Mutating a minibinder against a phosphoesterase

The binder covers a patch of this phosphoesterase made of a short helix, the loops on either side and a neighbouring strand. Two phenylalanines and a leucine give the patch a hydrophobic middle, with an arginine on one edge and a glutamate on another.

Target: MKIGVVSDTHDNLSAIREIFGRFVDEGVDTVIHLGDLISPFVARIVGELYKGKMYLVLGNNDGDRLFLREVLDKAGFELLRSPAELEIAGRKLAVMHEPVFVEALARSGFYDVVLYGHTHRTDLRLEAGTLVLNPGEACGYLTGKATYALLDLEALKAEIREV

Starting binder, 75 residues: QSRAREAVRVIIEAMRERGISEANVRDFEEALEGSPGPSPEEREVQRRMLFALMSGADEDDLLELARELRRLRSQ

Computed backbone of the complex, before any changes:
Amino acid sequence: MKIGVVSDTHDNLSAIREIFGRFVDEGVDTVIHLGDLISPFVARIVGELYKGKMYLVLGNNDGDRLFLREVLDKAGFELLRSPAELEIAGRKLAVMHEPVFVEALARSGFYDVVLYGHTHRTDLRLEAGTLVLNPGEACGYLTGKATYALLDLEALKAEIREV
Amino acid sequence: QSRAREAVRVIIEAMRERGISEANVRDFEEALEGSPGPSPEEREVQRRMLFALMSGADEDDLLELARELRRLRSQ
């Protein structure tokens, strides 16, 4: 099972349209957004572009949270507080916006995948059998590189893609 | 075995990073003790302890998990 992983879109509609268009074209039916979306109006646009399942982990800049929740609920998307745990396709994932205890989680043996955002920098590594992934910033504003990831849960492999 | 020991070390490190008192850290170490090979149930409680620390849980939440570990070990 391959899932889309994206973070720190920061209202960049051009990047959002491109990334979610690629998710649709590739048949991705589950997406994890690791936070800093930001606007509920952008969440509505995502819901028009993408009809699969999505989890949004709250980021530090996601401020209008009641309205955001209402929009996400209407799109059938799930809002998560950071940090959260998910189980998808028999894999256990720890997901967060701001990295908290990433190395500890990876070394613990309790998780198959640790996902985080916030830093706007990519991170892709296997630590003690646990895949650690930051897809980088989808917005491209801080690094000049707009990125997202595809995560293969069966293979425990990920691919970082540039927009 | 070495994976089980690493999980315990990781939990104890996380407790110290969260500022849990050394007296309570030693008590939690005792609750985690006796596991060169924890049962699946004990391992789940250990995971919940680490996640609670990650989430900023207080000492009362951790004490409940430690009681559960002791209960499982005494069965």

The binder's first helix lies along target F101, A104, R107 and F110. Its third helix covers target P83, A84, E85 and L105, and also reaches both phenylalanines. Every structure and outcome here is computed, with no assay behind it. Each design adds mutations to the parent sequence, meaning the best binder so far, and is compared with it.

Design 1. Against the parent sequence, the combination E6W, R18F and F51T likely loses on binding by a wide margin. In the parent, binder E6 forms a salt bridge with target R107, R18 rests on target F101, and F51 covers target P83, A84 and E85. The mutations remove two charges and shrink a large ring to a small polar group. No reliable complex emerges, so their separate effects cannot be read.

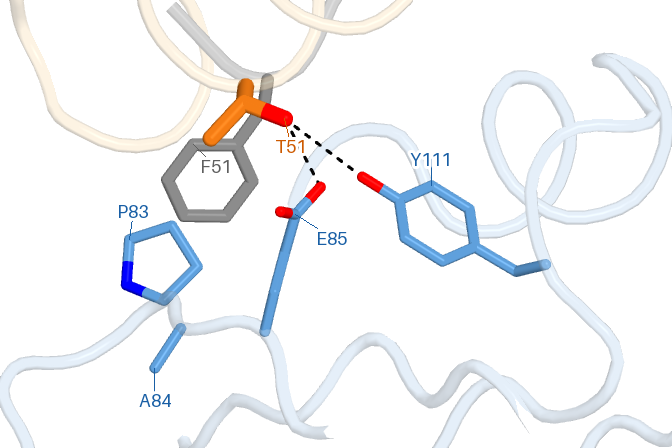
F51T beside target P83, A84, E85 and Y111, with the old side chain gray, the new one orange and target residues blue. Each close-up shows one of several predicted models, with close polar atoms joined by dashes; some don't hold up in repeat predictions, and the text doesn't count them.

Design 2. What A14V, R18A and L50S produce is much weaker predicted binding. Binder A14 and R18 originally touch target F101, while L50 sits against target L105 and F110. The variant's placement is uncertain. Serine plausibly leaves that hydrophobic pair poorly covered, though either other mutation could contribute.

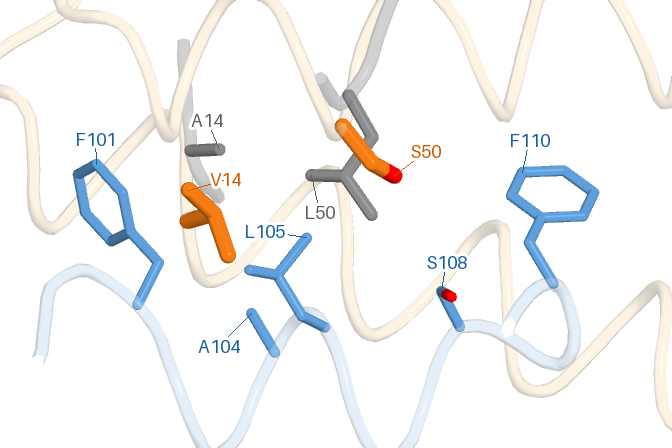
L50S and A14V with target F101, A104, L105, S108 and F110.

Design 3. As a result of R18I, L53V and M54Y, predicted affinity decreases sharply. Binder I18 loses arginine's contact with target F101, and V53 gives up leucine's faint touch on the same ring. Y54 meets target F101 and A104 but abandons P83, M96 and L105, which methionine reaches. A rigid ring may fit poorly where a flexible chain lay.

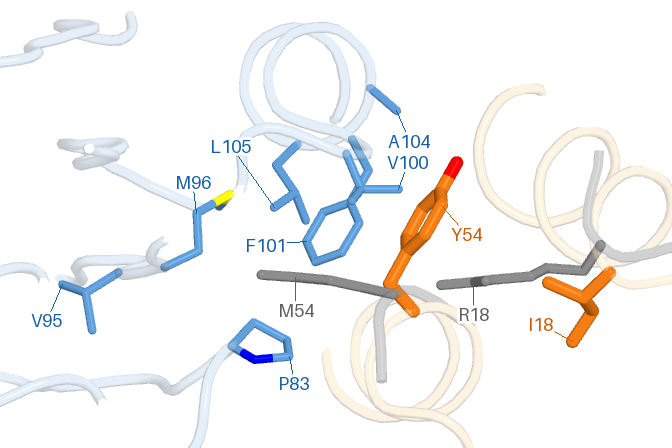
M54Y and R18I with target P83, V95, M96, V100, F101, A104 and L105.

Design 4. Introduce E6W, V10N and R43Q and what you get is a steep decline in modelled binding, with no dependable arrangement of the two proteins. The parent's V10 lies against target A104 and R107, and its R43 touches target F110 and hydrogen bonds to the G109 backbone. A polar amide at position 10 may be costly to bury, but positions 6 and 43 change along with it.

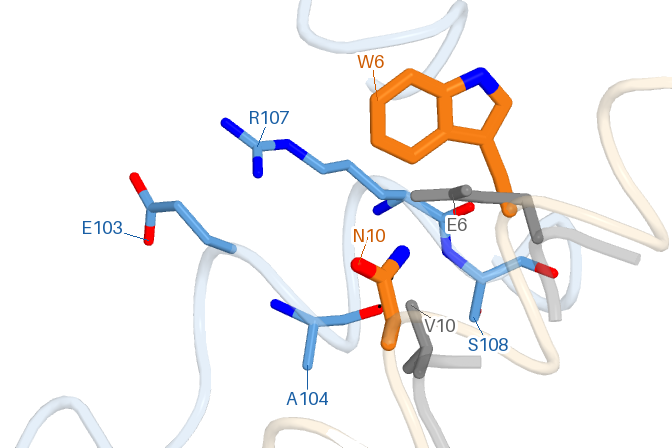
V10N and E6W near target E103, A104, R107 and S108.

Design 5. Against the parent sequence, the set E6M, R47Q and L53M likely loses heavily on binding. It removes the charges behind the salt bridges from binder E6 to target R107 and from binder R47 to target E85, and alters a marginal contact with target F101. Lost charge pairing could matter, but the modelled complex is too uncertain to confirm it.

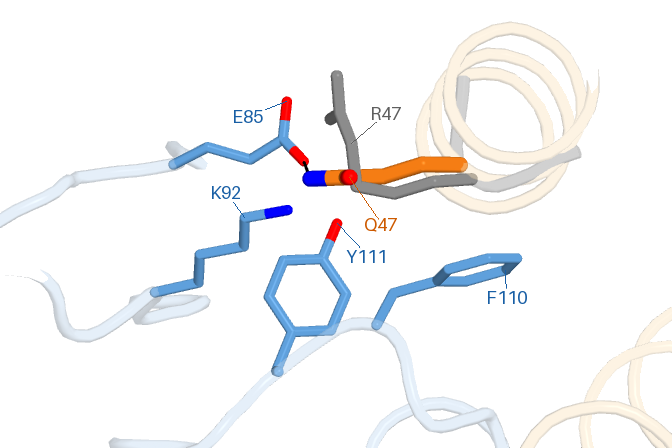
R47Q with target E85, K92, F110 and Y111.

Design 6. E6T, R43M and L50K produce far weaker predicted binding and no convincing docked position. Threonine cannot form the salt bridge to target R107, and methionine lacks the hydrogen-bonding side chain that reaches target G109. Lysine puts a charge where leucine meets target L105 and F110, which is probably unwelcome on so greasy a surface.

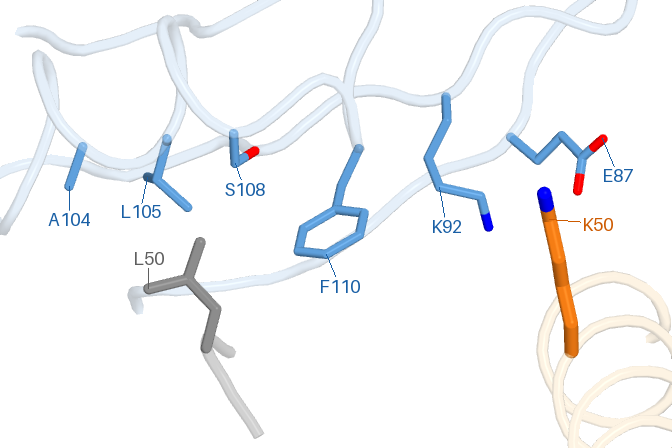
L50K, laid onto the parent's pose, with target E87, K92, A104, L105, S108 and F110.

Design 7. With A7D, R18F and M54E, computed affinity falls a long way. Binder A7 originally touches target F110, and M54 lies among target P83, M96, F101 and L105. Both become acids beside nonpolar groups, while R18's contact with target F101 also changes. The cost of stripping water from those acids may explain why no trustworthy complex forms.

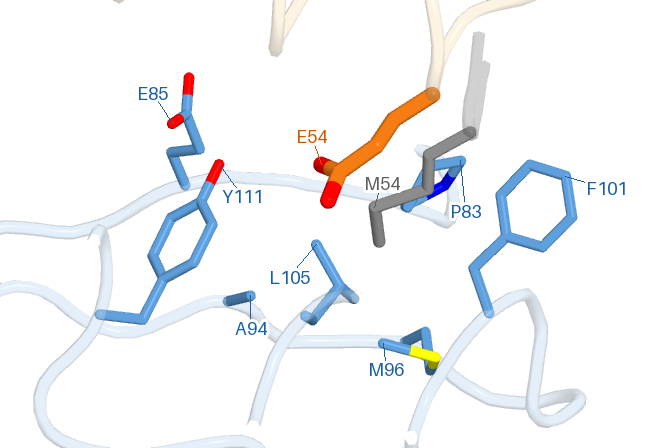
M54E, superimposed on the parent's pose, with target P83, E85, A94, M96, F101, L105 and Y111.

Design 8. Introduce E6T, L50A and F51H and you get a large decline in predicted binding. Besides giving up the charge facing target R107, the binder shortens the leucine over target L105 and F110 and makes the ring over target P83, A84 and E85 more polar. The third helix probably loses hydrophobic grip, although its new position is unresolved.

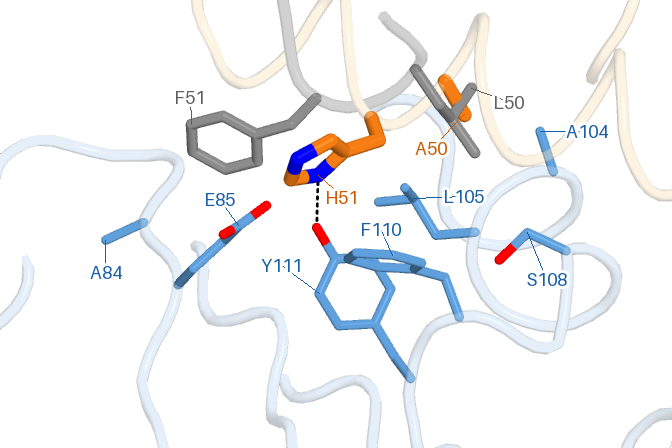
F51H and L50A with target A84, E85, A104, L105, S108, F110 and Y111.

Design 9. Against the parent sequence, the trio A14G, R43G and F51Y likely loses badly on binding. The glycines delete side chains that touch target F101 and F110, and glycine also tends to destabilize helices. Tyrosine adds a hydroxyl to the ring facing the target strand. Without a credible complex, the hydroxyl's effect cannot be separated from the glycines'.

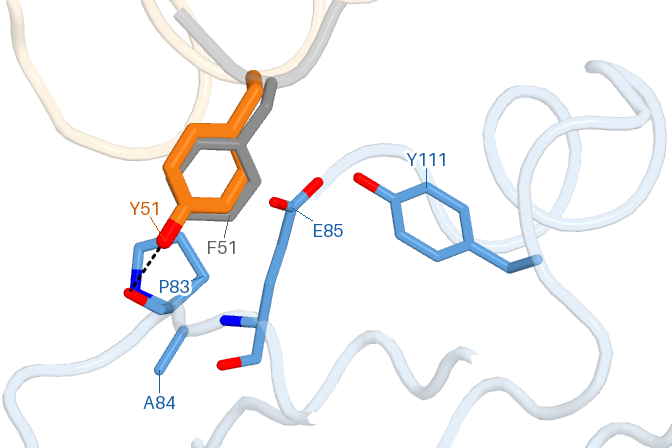
F51Y beside target P83, A84, E85 and Y111.

Design 10. What A7E, R18M and L53I produce is much weaker modelled binding, and the binder finds no well-defined place. As in design 7, an acid replaces the alanine against target F110 while binder R18, which rests on target F101, is replaced. Either could be responsible, as could the change at lightly engaged L53. The parent is still the starting binder.

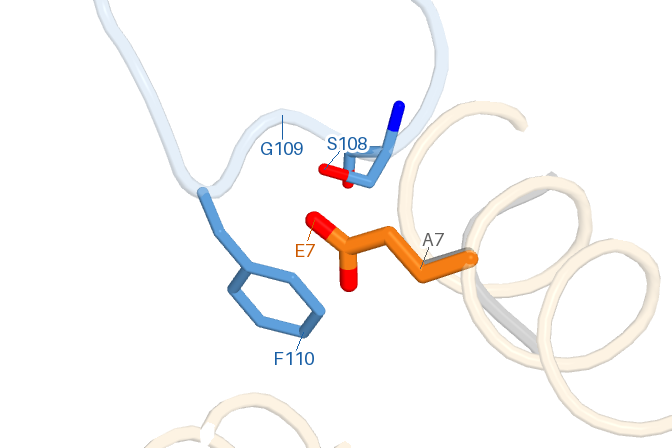
A7E next to target S108, G109 and F110.

Design 11. As a result of E13W, predicted affinity increases. Binder E13 forms a salt bridge with target R107, whereas W13 lies against target F101 and A104. This is the only mutation, so the gain belongs to it. Burying a broad aromatic surface is apparently worth more here than an ion pair that competes with water. This design becomes the parent sequence.

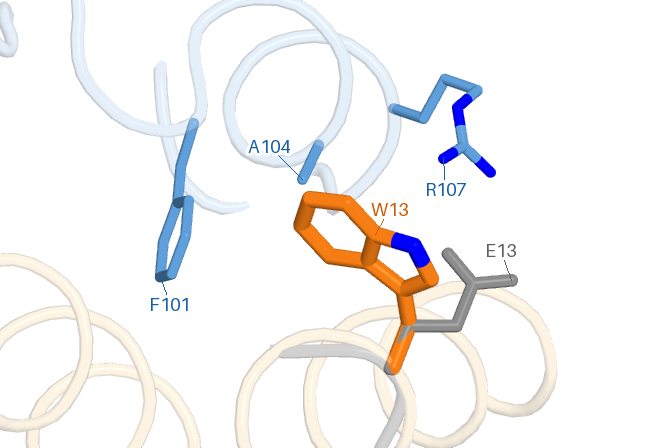
E13W with target F101, A104 and R107.

Design 12. Introduce V10T, I11H and Q46Y and the result is a severe decline in expected binding. In the new parent, V10 touches target A104, R107 and S108, while I11 and Q46 both meet target F110. Two aliphatic side chains become more polar and the glutamine becomes bulky, which may spoil the fit. No firm placement is available to check this.

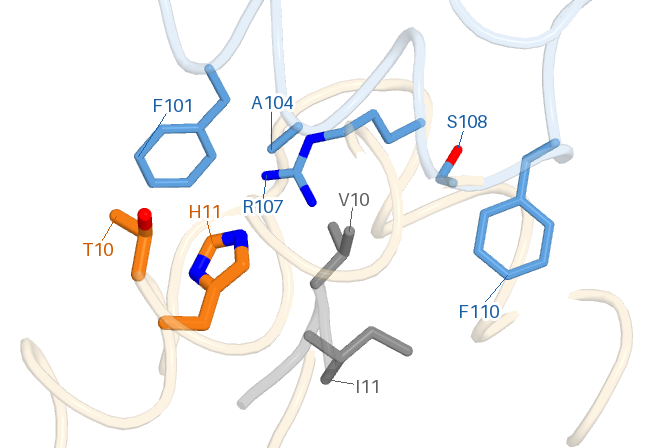
V10T and I11H, overlaid on the parent's pose, with target F101, A104, R107, S108 and F110.

Design 13. Against the parent sequence, the combination E6R, A7R and M54V likely wins on binding. Binder R7 touches target S108 as well as F110, and V54 keeps target P83, V100, F101 and L105 while releasing M96. Binder R6 still lies against target R107, but like charges replace the salt bridge. Binder V10 also loses target S108, and R43 its hydrogen bond to target G109. R7's longer reach may help, yet the contacts do not clearly explain the gain. All three mutations pass into the parent sequence.

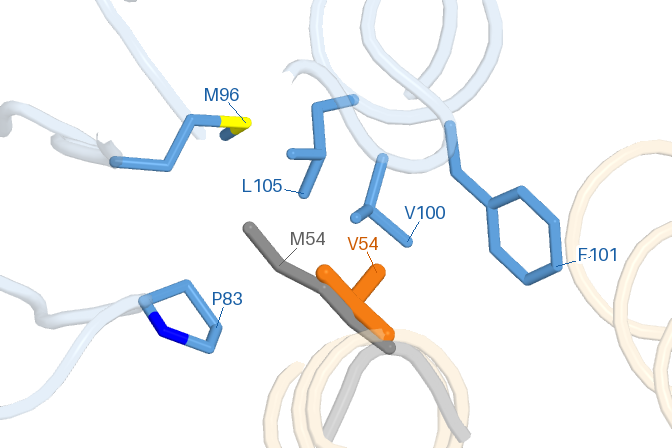
M54V among target P83, M96, V100, F101 and L105.

Design 14. E44D, R47Q and L53A produce weaker predicted binding. Binder Q47 stays on target F110 but trades the salt bridge with E85 for hydrogen bonds to target E85 and K92. Position 44 has no persistent contact either way, and A53 no longer grazes target F101. Elsewhere, binder R6 slips off target R107, and V54 off target P83 and V100. Neutral hydrogen bonds may be a poor substitute for the charge pair, though that change is not isolated.

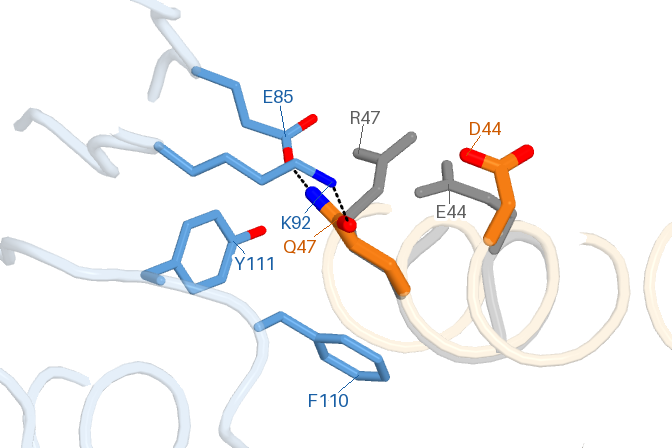
R47Q and E44D with target E85, K92, F110 and Y111.

Design 15. As a result of F51V, computed affinity decreases. The binder's phenylalanine spreads over target P83, A84 and E85, but valine only brushes target E85 and Y111. Binder R7 also loses its contact with target S108. Since valine is hydrophobic too, the position seems to need the ring's size and reach.

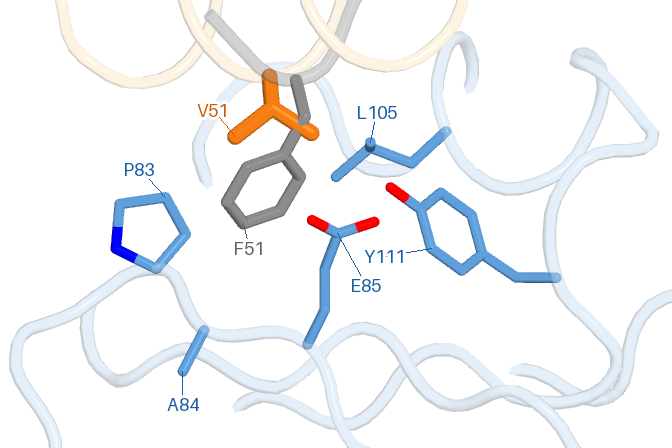
F51V with target P83, A84, E85, L105 and Y111.

Design 16. Introduce R7F, R18H and R47I and modelled binding declines steeply. The parent's three arginines meet target S108 and F110, target F101, and target E85 and F110, respectively. Each offers a long flexible stem with a charged tip, which none of the replacements can copy. The resulting complex is too doubtful to show which loss matters most.

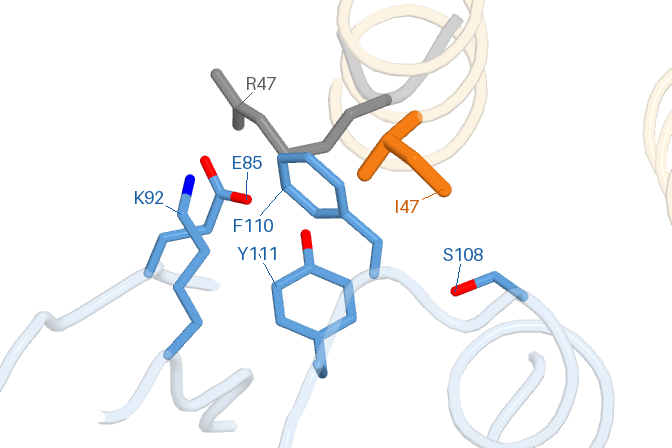
R47I with target E85, K92, S108, F110 and Y111.

Design 17. Against the parent sequence, the set W13M, R18L and L50W likely loses greatly on binding, with no settled binding position. It removes the tryptophan on target F101 and A104, shortens another contact with F101, and puts a large ring where leucine meets target L105 and F110. Crowding at position 50 may compound the loss of W13.

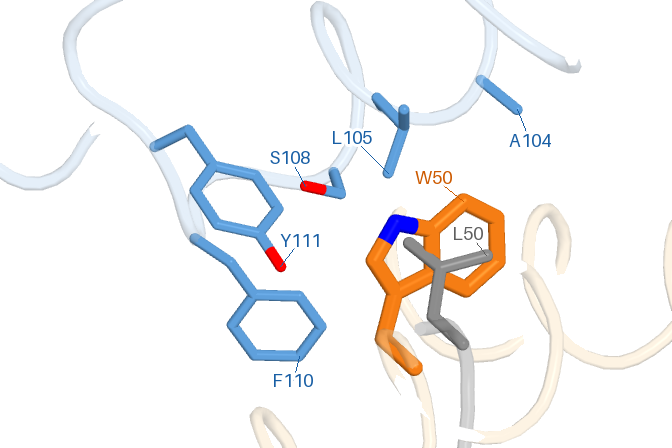
L50W with target A104, L105, S108, F110 and Y111.

Design 18. What F51T produces on its own is far weaker predicted binding. Like valine, threonine merely skims target E85 and Y111. Binder R7 exchanges its packing against target S108 for a hydrogen bond to that residue's backbone. Threonine and valine are similar in size, so the larger drop suggests that polarity adds to the cost of losing the ring. This mutation may also account for much of design 1's decline.

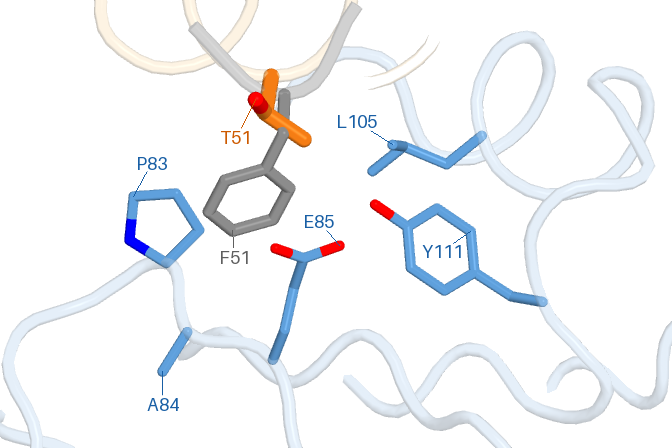
F51T with target P83, A84, E85, L105 and Y111.

Design 19. As a result of V10I, A14V and M15A, predicted affinity increases. Binder I10 keeps target A104 and R107, and V14 keeps target F101, each with a larger nonpolar side chain. Position 15 has no lasting target contact before or after. Binder W13 lets go of target A104, and V54 of target P83. Snugger filling of existing contacts is a plausible explanation, though no single mutation can be credited. A14V also appears in design 2, so that loss more likely stems from R18A or L50S. All three mutations are kept.

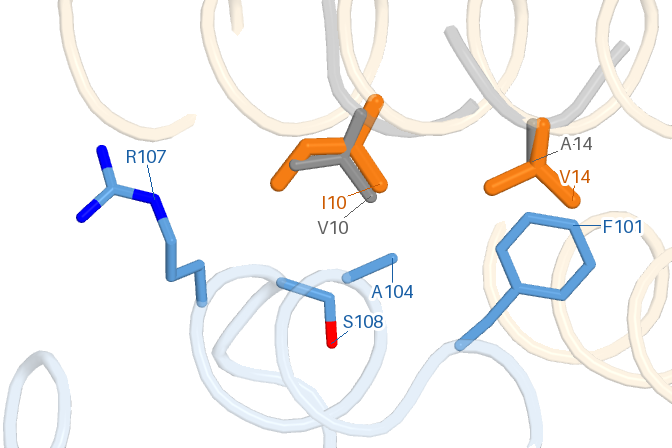
V10I and A14V with target F101, A104, R107 and S108.

Design 19 is the best overall, carrying E6R, A7R, V10I, E13W, A14V, M15A and M54V. It is predicted to bind far better than the starting binder, through a confidently modelled interface.

Final binder: QSRARRRVRIIIWVARERGISEANVRDFEEALEGSPGPSPEEREVQRRMLFALVSGADEDDLLELARELRRLRSQ

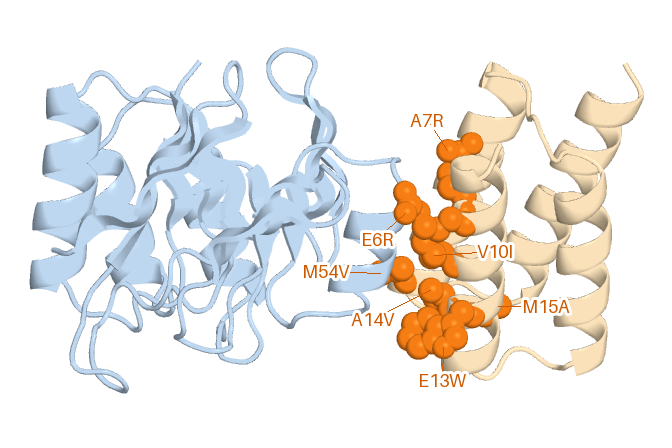
The whole final complex, with the target pale blue, the binder pale orange and side chains that differ from the start as orange spheres.

The predictions favor a binder that surrounds target F101 and F110 and covers the strand beside them. The clearest evidence comes from single mutations: tryptophan is preferred to glutamate at binder position 13, next to target F101, and phenylalanine to valine or threonine at position 51, over target P83, A84 and E85. Combined mutations support, less directly, medium-sized aliphatic side chains: I10 on target A104 and R107, V14 on target F101, L50 on target L105 and F110, and V54 on target F101 and L105.

Around this core, the favored design uses arginines. Binder R7 and R43 rest on target F110, R18 rests on target F101, and R47 touches F110 while pairing with target E85. Every design that replaces R18, R43, R47 or L50 fares worse, though always alongside other mutations. Target R107 does not appear to need an acidic partner, since the final binder's R6 sits close to it and hydrogen bonds to its backbone.

Above all, the predictions argue against a small or polar side chain at position 51. More tentatively, they disfavor acids at 7 and 54, polar residues at 10 and 50, and large rings at 50 and 54.